# Mutating a nanobody against a Nocardioides DUF5655 protein

How does a binder cover a surface where greasy side chains lie among polar and charged ones? Burying nonpolar groups is favorable, but polar groups stripped of water need new partners. A site built mostly from strands on the DUF5655 domain-containing protein of Nocardioides poses this problem for a 116-residue nanobody. None of these binders has been made or assayed; all structures and binding effects are computed.

Target sequence: MTGSVDEFFDGDPTARQIHDRLVGEFTAVEGVVVHVSRSQVAYRLGRTFAIEWRPGRYLRSEVPLVLSLPLRQRLESTRFKQVVQVARGTWMHHLELRSAAEVDDEVRRWIRLARGQAQEPRT

Starting nanobody: EVQLQASGGGLVQAGGSLRLSCAASRSIDFYISDGWYRQAPGKQRELVASITSRGRTNYPDSVKGRFAISRDNAENTVYLQMNSLKPEDTAVYYCNTRYVPQTSFWGQGTQVTVSS

Computed backbone of the complex, before any changes:
Amino acid sequence: MTGSVDEFFDGDPTARQIHDRLVGEFTAVEGVVVHVSRSQVAYRLGRTFAIEWRPGRYLRSEVPLVLSLPLRQRLESTRFKQVVQVARGTWMHHLELRSAAEVDDEVRRWIRLARGQAQEPRT
Amino acid sequence: EVQLQASGGGLVQAGGSLRLSCAASRSIDFYISDGWYRQAPGKQRELVASITSRGRTNYPDSVKGRFAISRDNAENTVYLQMNSLKPEDTAVYYCNTRYVPQTSFWGQGTQVTVSS
Repeated sequence: MTGSVDEFFDGDPTARQIHDRLVGEFTAVEGVVVHVSRSQVAYRLGRTFAIEWRPGRYLRSEVPLVLSLPLRQRLESTRFKQVVQVARGTWMHHLELRSAAEVDDEVRRWIRLARGQAQEPRT
Repeated sequence: EVQLQASGGGLVQAGGSLRLSCAASRSIDFYISDGWYRQAPGKQRELVASITSRGRTNYPDSVKGRFAISRDNAENTVYLQMNSLKPEDTAVYYCNTRYVPQTSFWGQGTQVTVSS
């Protein structure tokens, strides 16, 4: 659905470049559903495992893109702007991304972890 | 962990006023908005007031002019001032904080009962 994703990033080429570095990892497996709304782009495999959103729409922020990753555990990394437990067994990790170069192997590893957990049964 | 604590409900006569409070246990980066909702038995939960992090408020016609939402950022607390209360305002009132576009936190309900 390139048209809806294109509209979400319209007017922000930096956020688009970052997204272009991320999208291959989001959709690396079959069955991933992409939901585009005015507020976010969400990636689901049973459950949502990754969310892209533009903080400047809501906050006084110069950050082009935030990647939010729900995980069953709290990761320890200074790269996360904030990590919040949003439900029992669910920790939301918010990664501010300012350039495509920041999308590295570590970020891809975090996406793979979140995607894998989205397919697991919850207990 | 973010917890919301709602308080201030009670029994009041028609025409009276109440002030509801909703305190968050901590401040949150990426805070977007707060809202107050109400639900009477057998009815759907409805929004009665919202306020964004930039201060923009919104109210449905049923309460506009009678209810006012405000936020104290230093205390991480949102308020709902309810004036000119009517029996139809009787409901359980819930506060909600929207944190990032995809996630909200809800407080427990506080009962408001308006007697005629």

Numbering runs sequentially along each chain, without an antibody scheme. Each design mutates the parent sequence, meaning the best binder so far.

## Design 1: F30H/P101L

Binder F30, in CDR1, rests against target W53, L59, V66, K81 and H94. Binder P101, in CDR3, meets target S39, W53 and Y58. Does F30H/P101L reduce affinity?

Result: Yes, predicted affinity decreases. The complex cannot be modelled reliably, so the new contacts are unknown. A more polar ring or the loss of proline's rigidity could be responsible.

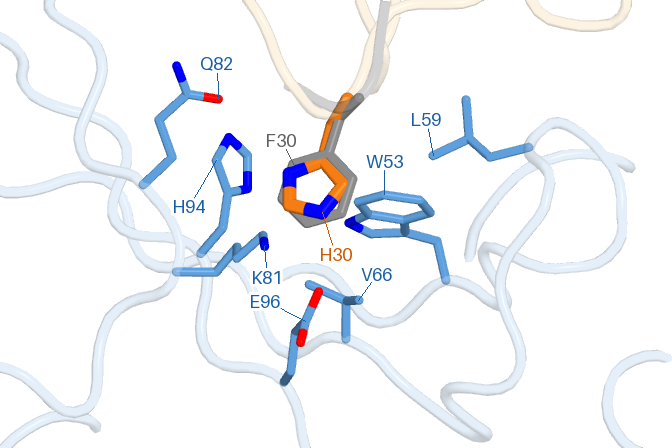
F30H among target W53, L59, V66 and H94, with the old side chain gray, the new one orange and target residues blue. Here and below, any dashes link polar atoms that lie close in one sampled model; the text goes by what most predictions agree on, which may be fewer bonds.

## Design 2: P101L/F105V

In CDR3, binder P101 lies against target S39, W53 and Y58, and binder F105 against target V86. Where does P101L/F105V land relative to the parent sequence?

Result: Below it in predicted binding, with no dependable placement on the target. P101L is a recurring suspect, but it has not been separated from its partners.

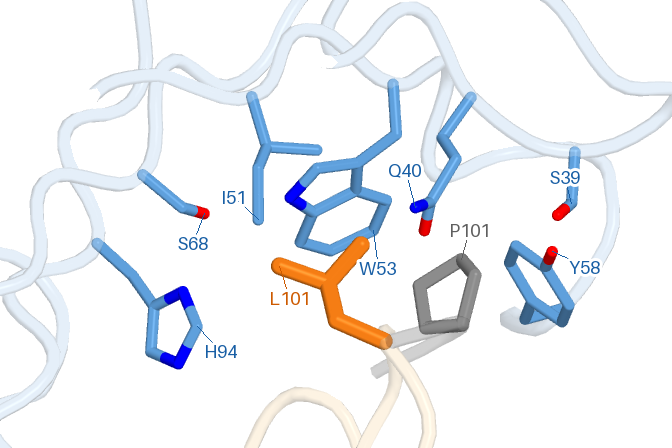
P101L with target S39, I51, W53 and Y58.

## Design 3: D29G/P101K

Binder D29, in CDR1, contacts target Q82 and forms a backbone hydrogen bond with it. Binder P101 adjoins target S39, W53 and Y58. Is D29G/P101K worth pursuing?

Result: No, it is expected to bind worse, and its geometry is uncertain. Both mutations could loosen their loops, and lysine brings charge to a position beside a largely nonpolar patch.

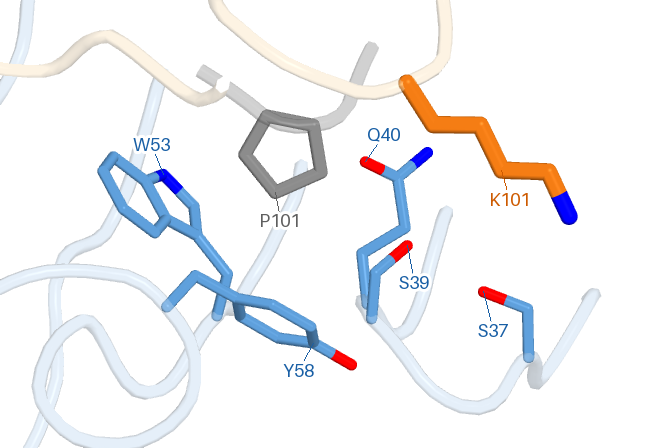
P101K with target S39, Q40, W53 and Y58.

## Design 4: F30P/I32L

Binder F30 sits among target W53, L59, V66, K81 and H94, while its CDR1 neighbor I32 touches target Y58. How does F30P/I32L bind compared with the parent sequence?

Result: More weakly, by prediction, so the starting nanobody remains the parent. No trustworthy structure emerges, but proline removes an aromatic ring and constrains the backbone, either of which might hurt.

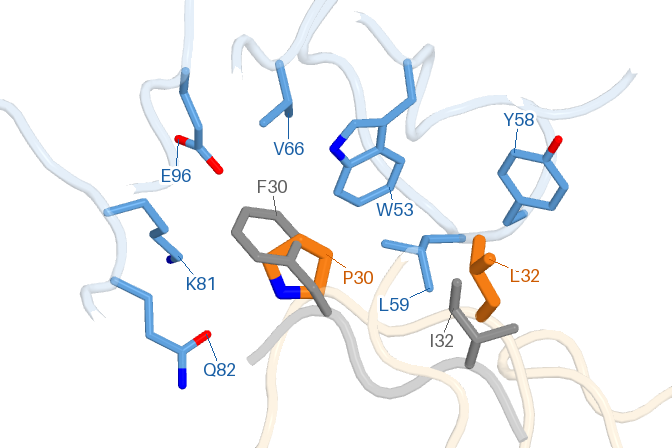
F30P/I32L with target W53, Y58, L59 and V66.

## Design 5: D29S/R54F

Binder D29 contacts target Q82. Binder R54, in CDR2, hydrogen-bonds to the backbone of target G56 and L59. Should D29S/R54F bind worse than the parent sequence?

Result: No, it is predicted to bind better and becomes the parent. Binder S29 lies against target K81 and Q82. Binder F54 trades arginine's hydrogen bonds for packing against target Y58, L59 and R60, while binder P101 loses target S39. Either new set of contacts could explain the gain.

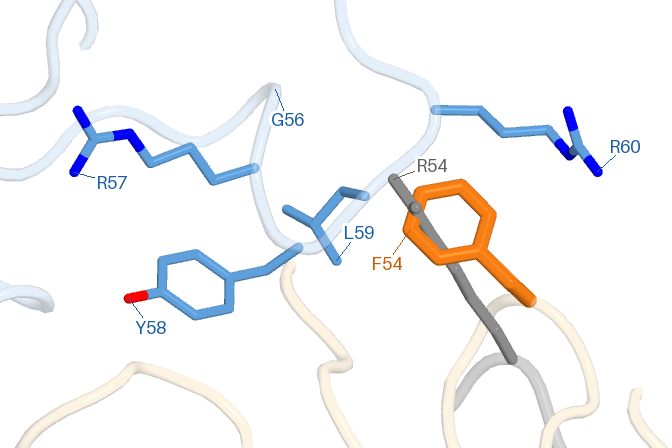
R54F with target G56, Y58, L59 and R60.

## Design 6: F54S

Binder F54 covers target Y58, L59 and R60. Does F54S reduce affinity?

Result: Yes, computed affinity falls, and F54 stays. Serine makes no lasting contact with the target. It is probably too short to reach a stretch that both phenylalanine and arginine can engage.

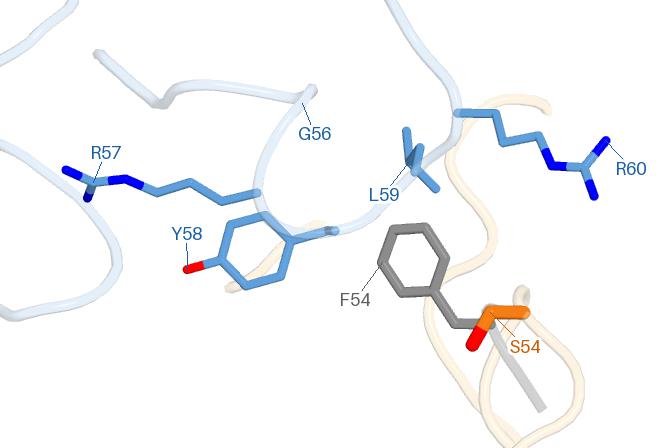
F54S with target Y58, L59 and R60.

## Design 7: I28L

Binder I28, in CDR1, only grazes target Q82. Where does I28L land relative to the parent sequence?

Result: Far above it in predicted binding, and the mutation is carried forward. Leucine also just grazes target Q82, but binder S29 and Y99 each gain a hydrogen bond to that glutamine. Moving the side chain's branch away from the backbone may let neighboring residues settle into better positions.

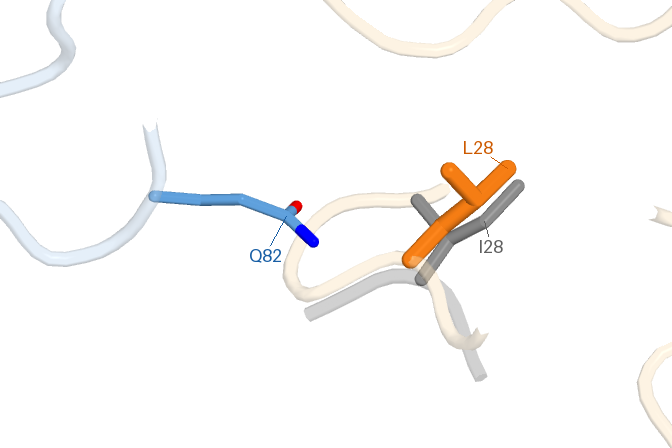
I28L beside target Q82.

## Design 8: L28M/Y31L

In CDR1, binder L28 brushes target Q82, and binder Y31 brushes target Y58 and L59. Is L28M/Y31L worth pursuing?

Result: No, its modelled binding is much worse. Binder M28 and L31 make only marginal contact, with target Q82 and L59 respectively, and binder F30 gains contact with target E96. These contacts do not explain so large a loss.

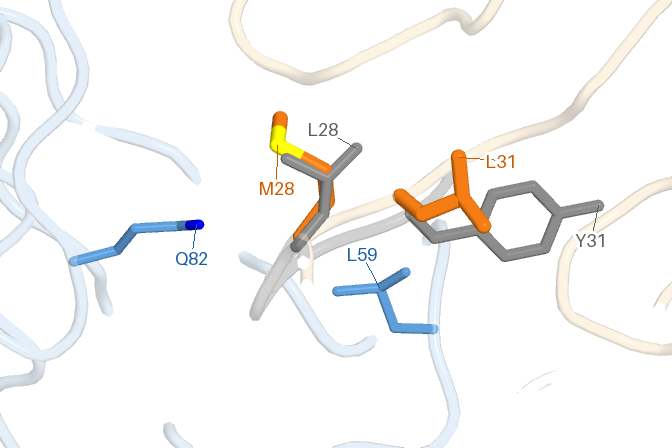
L28M/Y31L with target L59 and Q82.

## Design 9: I32L/R98K

Binder I32 leans on target Y58, while binder R98, in CDR3, scarcely reaches target S39. How does I32L/R98K bind compared with the parent sequence?

Result: It is predicted to bind far more weakly. Binder L32 touches target Y58 and L59, and binder K98 has no stable target partner. Target Q82 loses its hydrogen bond from binder S29 and its packing with binder Y99, which suggests an indirect shift in the loops.

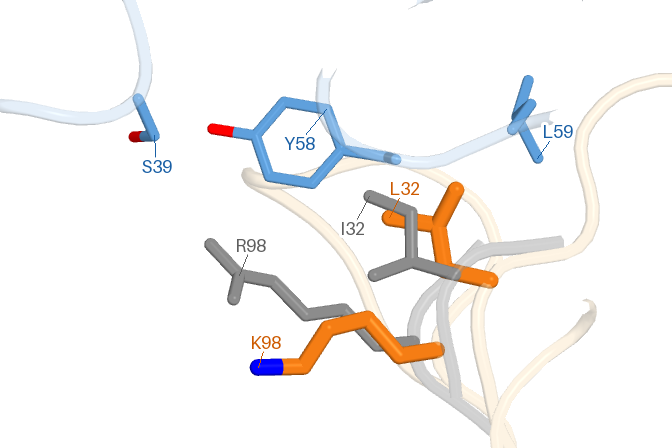
I32L/R98K with target S39, Y58 and L59.

## Design 10: F54Y/Y99G

Binder F54 lies over target Y58, L59 and R60. Binder Y99, in CDR3, presses against target Q82, V84 and H94 and hydrogen-bonds to that Q82. Should F54Y/Y99G bind worse than the parent sequence?

Result: Yes, far worse by prediction, with no reliable bound arrangement. Deleting a well-connected ring seems more disruptive than adding a hydroxyl, though this pair cannot separate the two.

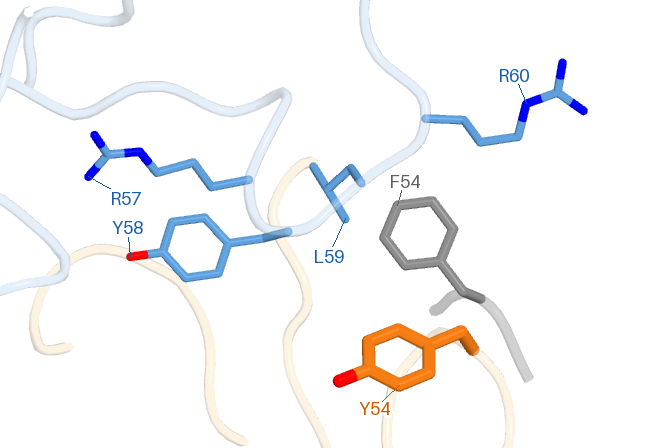
F54Y with target R57, Y58, L59 and R60.

## Design 11: F30Y/Y31I

Binder F30 nestles among target W53, L59, V66, K81 and H94, while binder Y31 skims target Y58 and L59. Does F30Y/Y31I reduce affinity?

Result: No, predicted affinity increases, and this design becomes the parent. Binder Y30 hydrogen-bonds to target E96 and keeps the ring's contacts except V66, while binder I31 skims target L59. Binder Y99 gains a hydrogen bond to target H94, and binder F105 loses contact with target V84. Pairing a hydroxyl with a carboxylate plausibly helps, but Y31I could also be responsible.

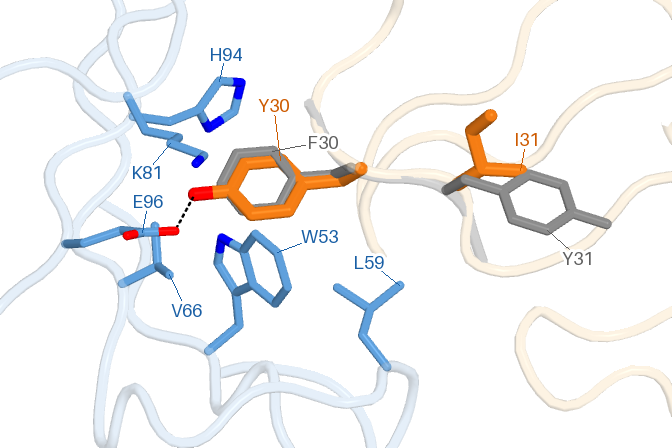
F30Y/Y31I with target W53, L59, H94 and E96.

## Design 12: R26Y/L28Y

Binder R26, in CDR1, hydrogen-bonds to the backbone of target V83, and binder L28 lightly touches target Q82. Where does R26Y/L28Y land relative to the parent sequence?

Result: Far below it in computed binding. Binder Y26 lacks the backbone bond and only brushes target Q85. Binder Y28 now meets target V84, while binder Y99 loses both that contact and its hydrogen bond to target Q82. Binder S29 also stops packing against that glutamine, although binder P101 gains target I51. The bulky ring at position 28 may displace binder Y99.

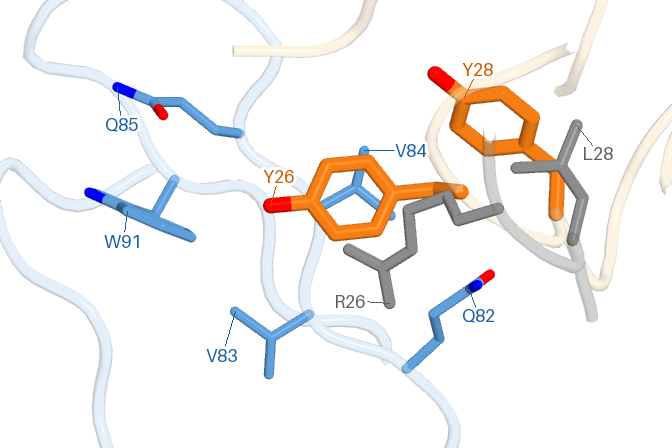
R26Y/L28Y with target Q82, V83, V84 and Q85.

## Design 13: R26H/S29T

Binder R26 reaches the backbone of target V83. Binder S29 rests on target K81 and Q82, hydrogen-bonding to the latter through backbone and side chain. Is R26H/S29T worth pursuing?

Result: No, it is expected to bind worse. Threonine preserves serine's contacts and binder Y30 adds packing with target E96, but binder H26 makes no persistent contact. Histidine's shorter reach is the likelier cause.

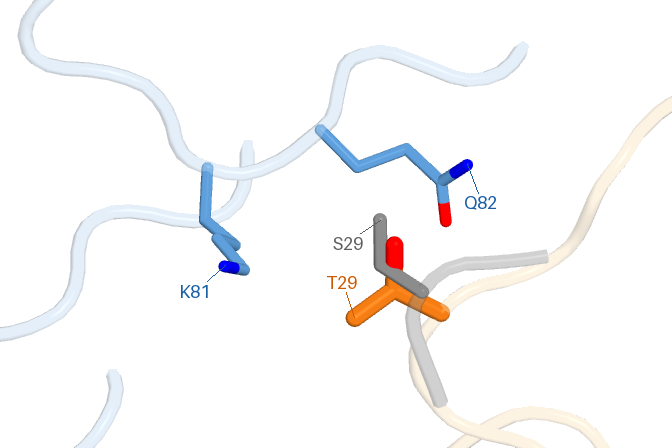
S29T with target K81 and Q82.

## Design 14: Y30F/F54R

Binder Y30 contacts target W53, L59, K81 and H94 and hydrogen-bonds to target E96. Binder F54 covers target Y58, L59 and R60. How does Y30F/F54R bind compared with the parent sequence?

Result: About equally well, by prediction, so the parent is unchanged. Binder F30 loses the hydrogen bond and regains target V66. Binder R54 bonds to the backbone of target G56 and L59 and touches target R60. Binder Q102 gains a hydrogen bond to target S68 as binder Y99 loses one to target H94.

The two reversions may offset each other, or each may matter little. In the latter case, D29S and Y31I may account for more of the earlier gains than their contacts suggest.

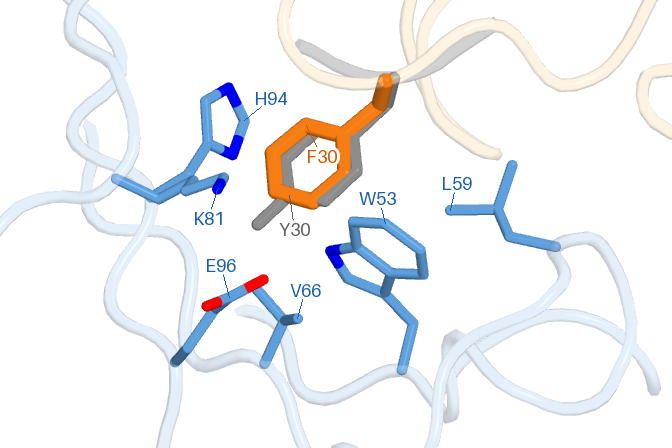
Y30F with target W53, V66, H94 and E96.

## Design 15: Y99L

Binder Y99 hydrogen-bonds to target Q82 and H94 and lies against target V84 and H94. Should Y99L bind worse than the parent sequence?

Result: Yes, predicted binding is much worse. Leucine hardly reaches target Q82. Binder S27 and S29 each lose a hydrogen bond to that glutamine, and the latter also leaves target K81. New contacts of binder V100 with target Y58 and binder P101 with target I51 do not compensate. Hydrophobicity alone apparently cannot replace tyrosine's ring and hydroxyl.

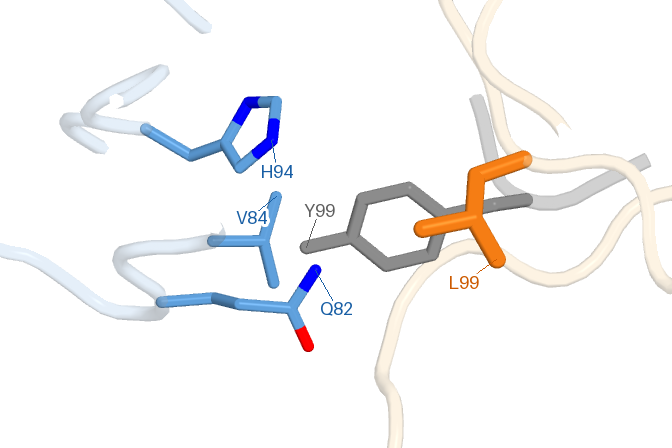
Y99L with target Q82, V84 and H94.

## Design 16: Y99V/T103S

Binder Y99 engages target Q82, V84 and H94, while T103, further along CDR3, grazes target V86. Does Y99V/T103S reduce affinity?

Result: Yes, modelled affinity drops sharply. Binder S103 still grazes target V86, but binder V99 has no lasting contact. Binder I32 and P101 lose target Y58, and binder V100 loses target H94. Binder Y30 gains packing with target E96, and binder P101 with target I51 and S68. Given design 15, the missing tyrosine is the probable cause.

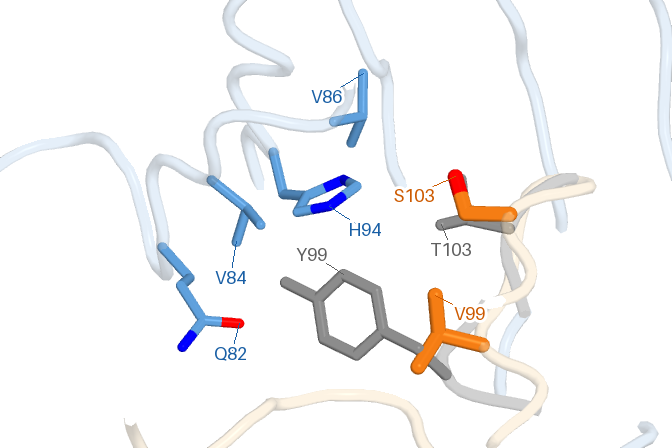
Y99V/T103S with target Q82, V84, V86 and H94.

## Design 17: I32L

Binder I32 sits against target Y58. Where does I32L land relative to the parent sequence?

Result: On par in predicted binding, so I32 stays. Leucine keeps target Y58 and adds target L59, suggesting that either isomer fits. This points toward F30P in design 4 and R98K in design 9 as the harmful mutations, although those designs have different parents.

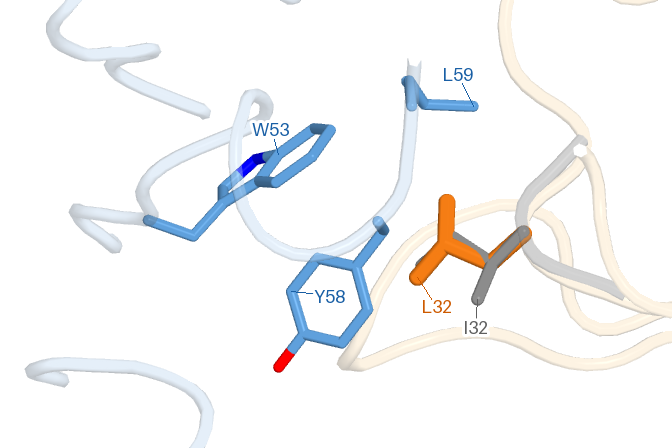
I32L with target W53, Y58 and L59.

## What this target wants from a binder

The best sequence overall is design 11, which carries I28L/D29S/F30Y/Y31I/R54F. It is predicted to bind far better than the starting nanobody, and its interface is modelled with confidence.

Final nanobody: EVQLQASGGGLVQAGGSLRLSCAASRSLSYIISDGWYRQAPGKQRELVASITSFGRTNYPDSVKGRFAISRDNAENTVYLQMNSLKPEDTAVYYCNTRYVPQTSFWGQGTQVTVSS

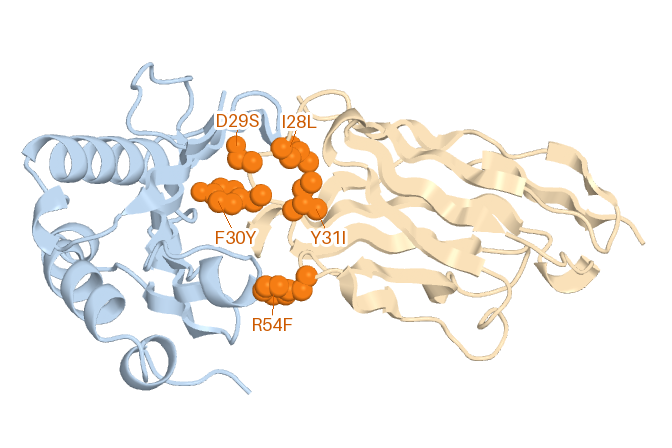
The final complex, with the target pale blue, the binder pale orange and side chains that differ from the start as orange spheres.

The predictions favor two aromatic anchors on the binder. Tyrosine at 99 lies against target V84 and H94 while hydrogen-bonding to target Q82 and H94. Tyrosine or phenylalanine at 30 fills the space among target W53, L59, K81 and H94, with tyrosine also bonding to target E96.

Around these anchors, they favor leucine at binder position 28, which appears to support hydrogen bonding to target Q82 indirectly, and a small hydroxyl side chain at 29. Binder R26 supplies the reach to the backbone of target V83. Binder position 54 suits a side chain long enough to engage the target's L59 loop, such as phenylalanine or arginine. Either isoleucine or leucine serves at 32, and isoleucine is retained at 31, though its own contribution is unresolved.

The predictions argue most directly against replacing binder Y99 with an aliphatic residue or shrinking position 54 to serine. Paired mutations also counsel caution about histidine or proline at 30, methionine or tyrosine at 28, and replacing binder R26, R98 or P101. Even a residue that hardly meets the target can strongly change predicted binding, probably by positioning those that do.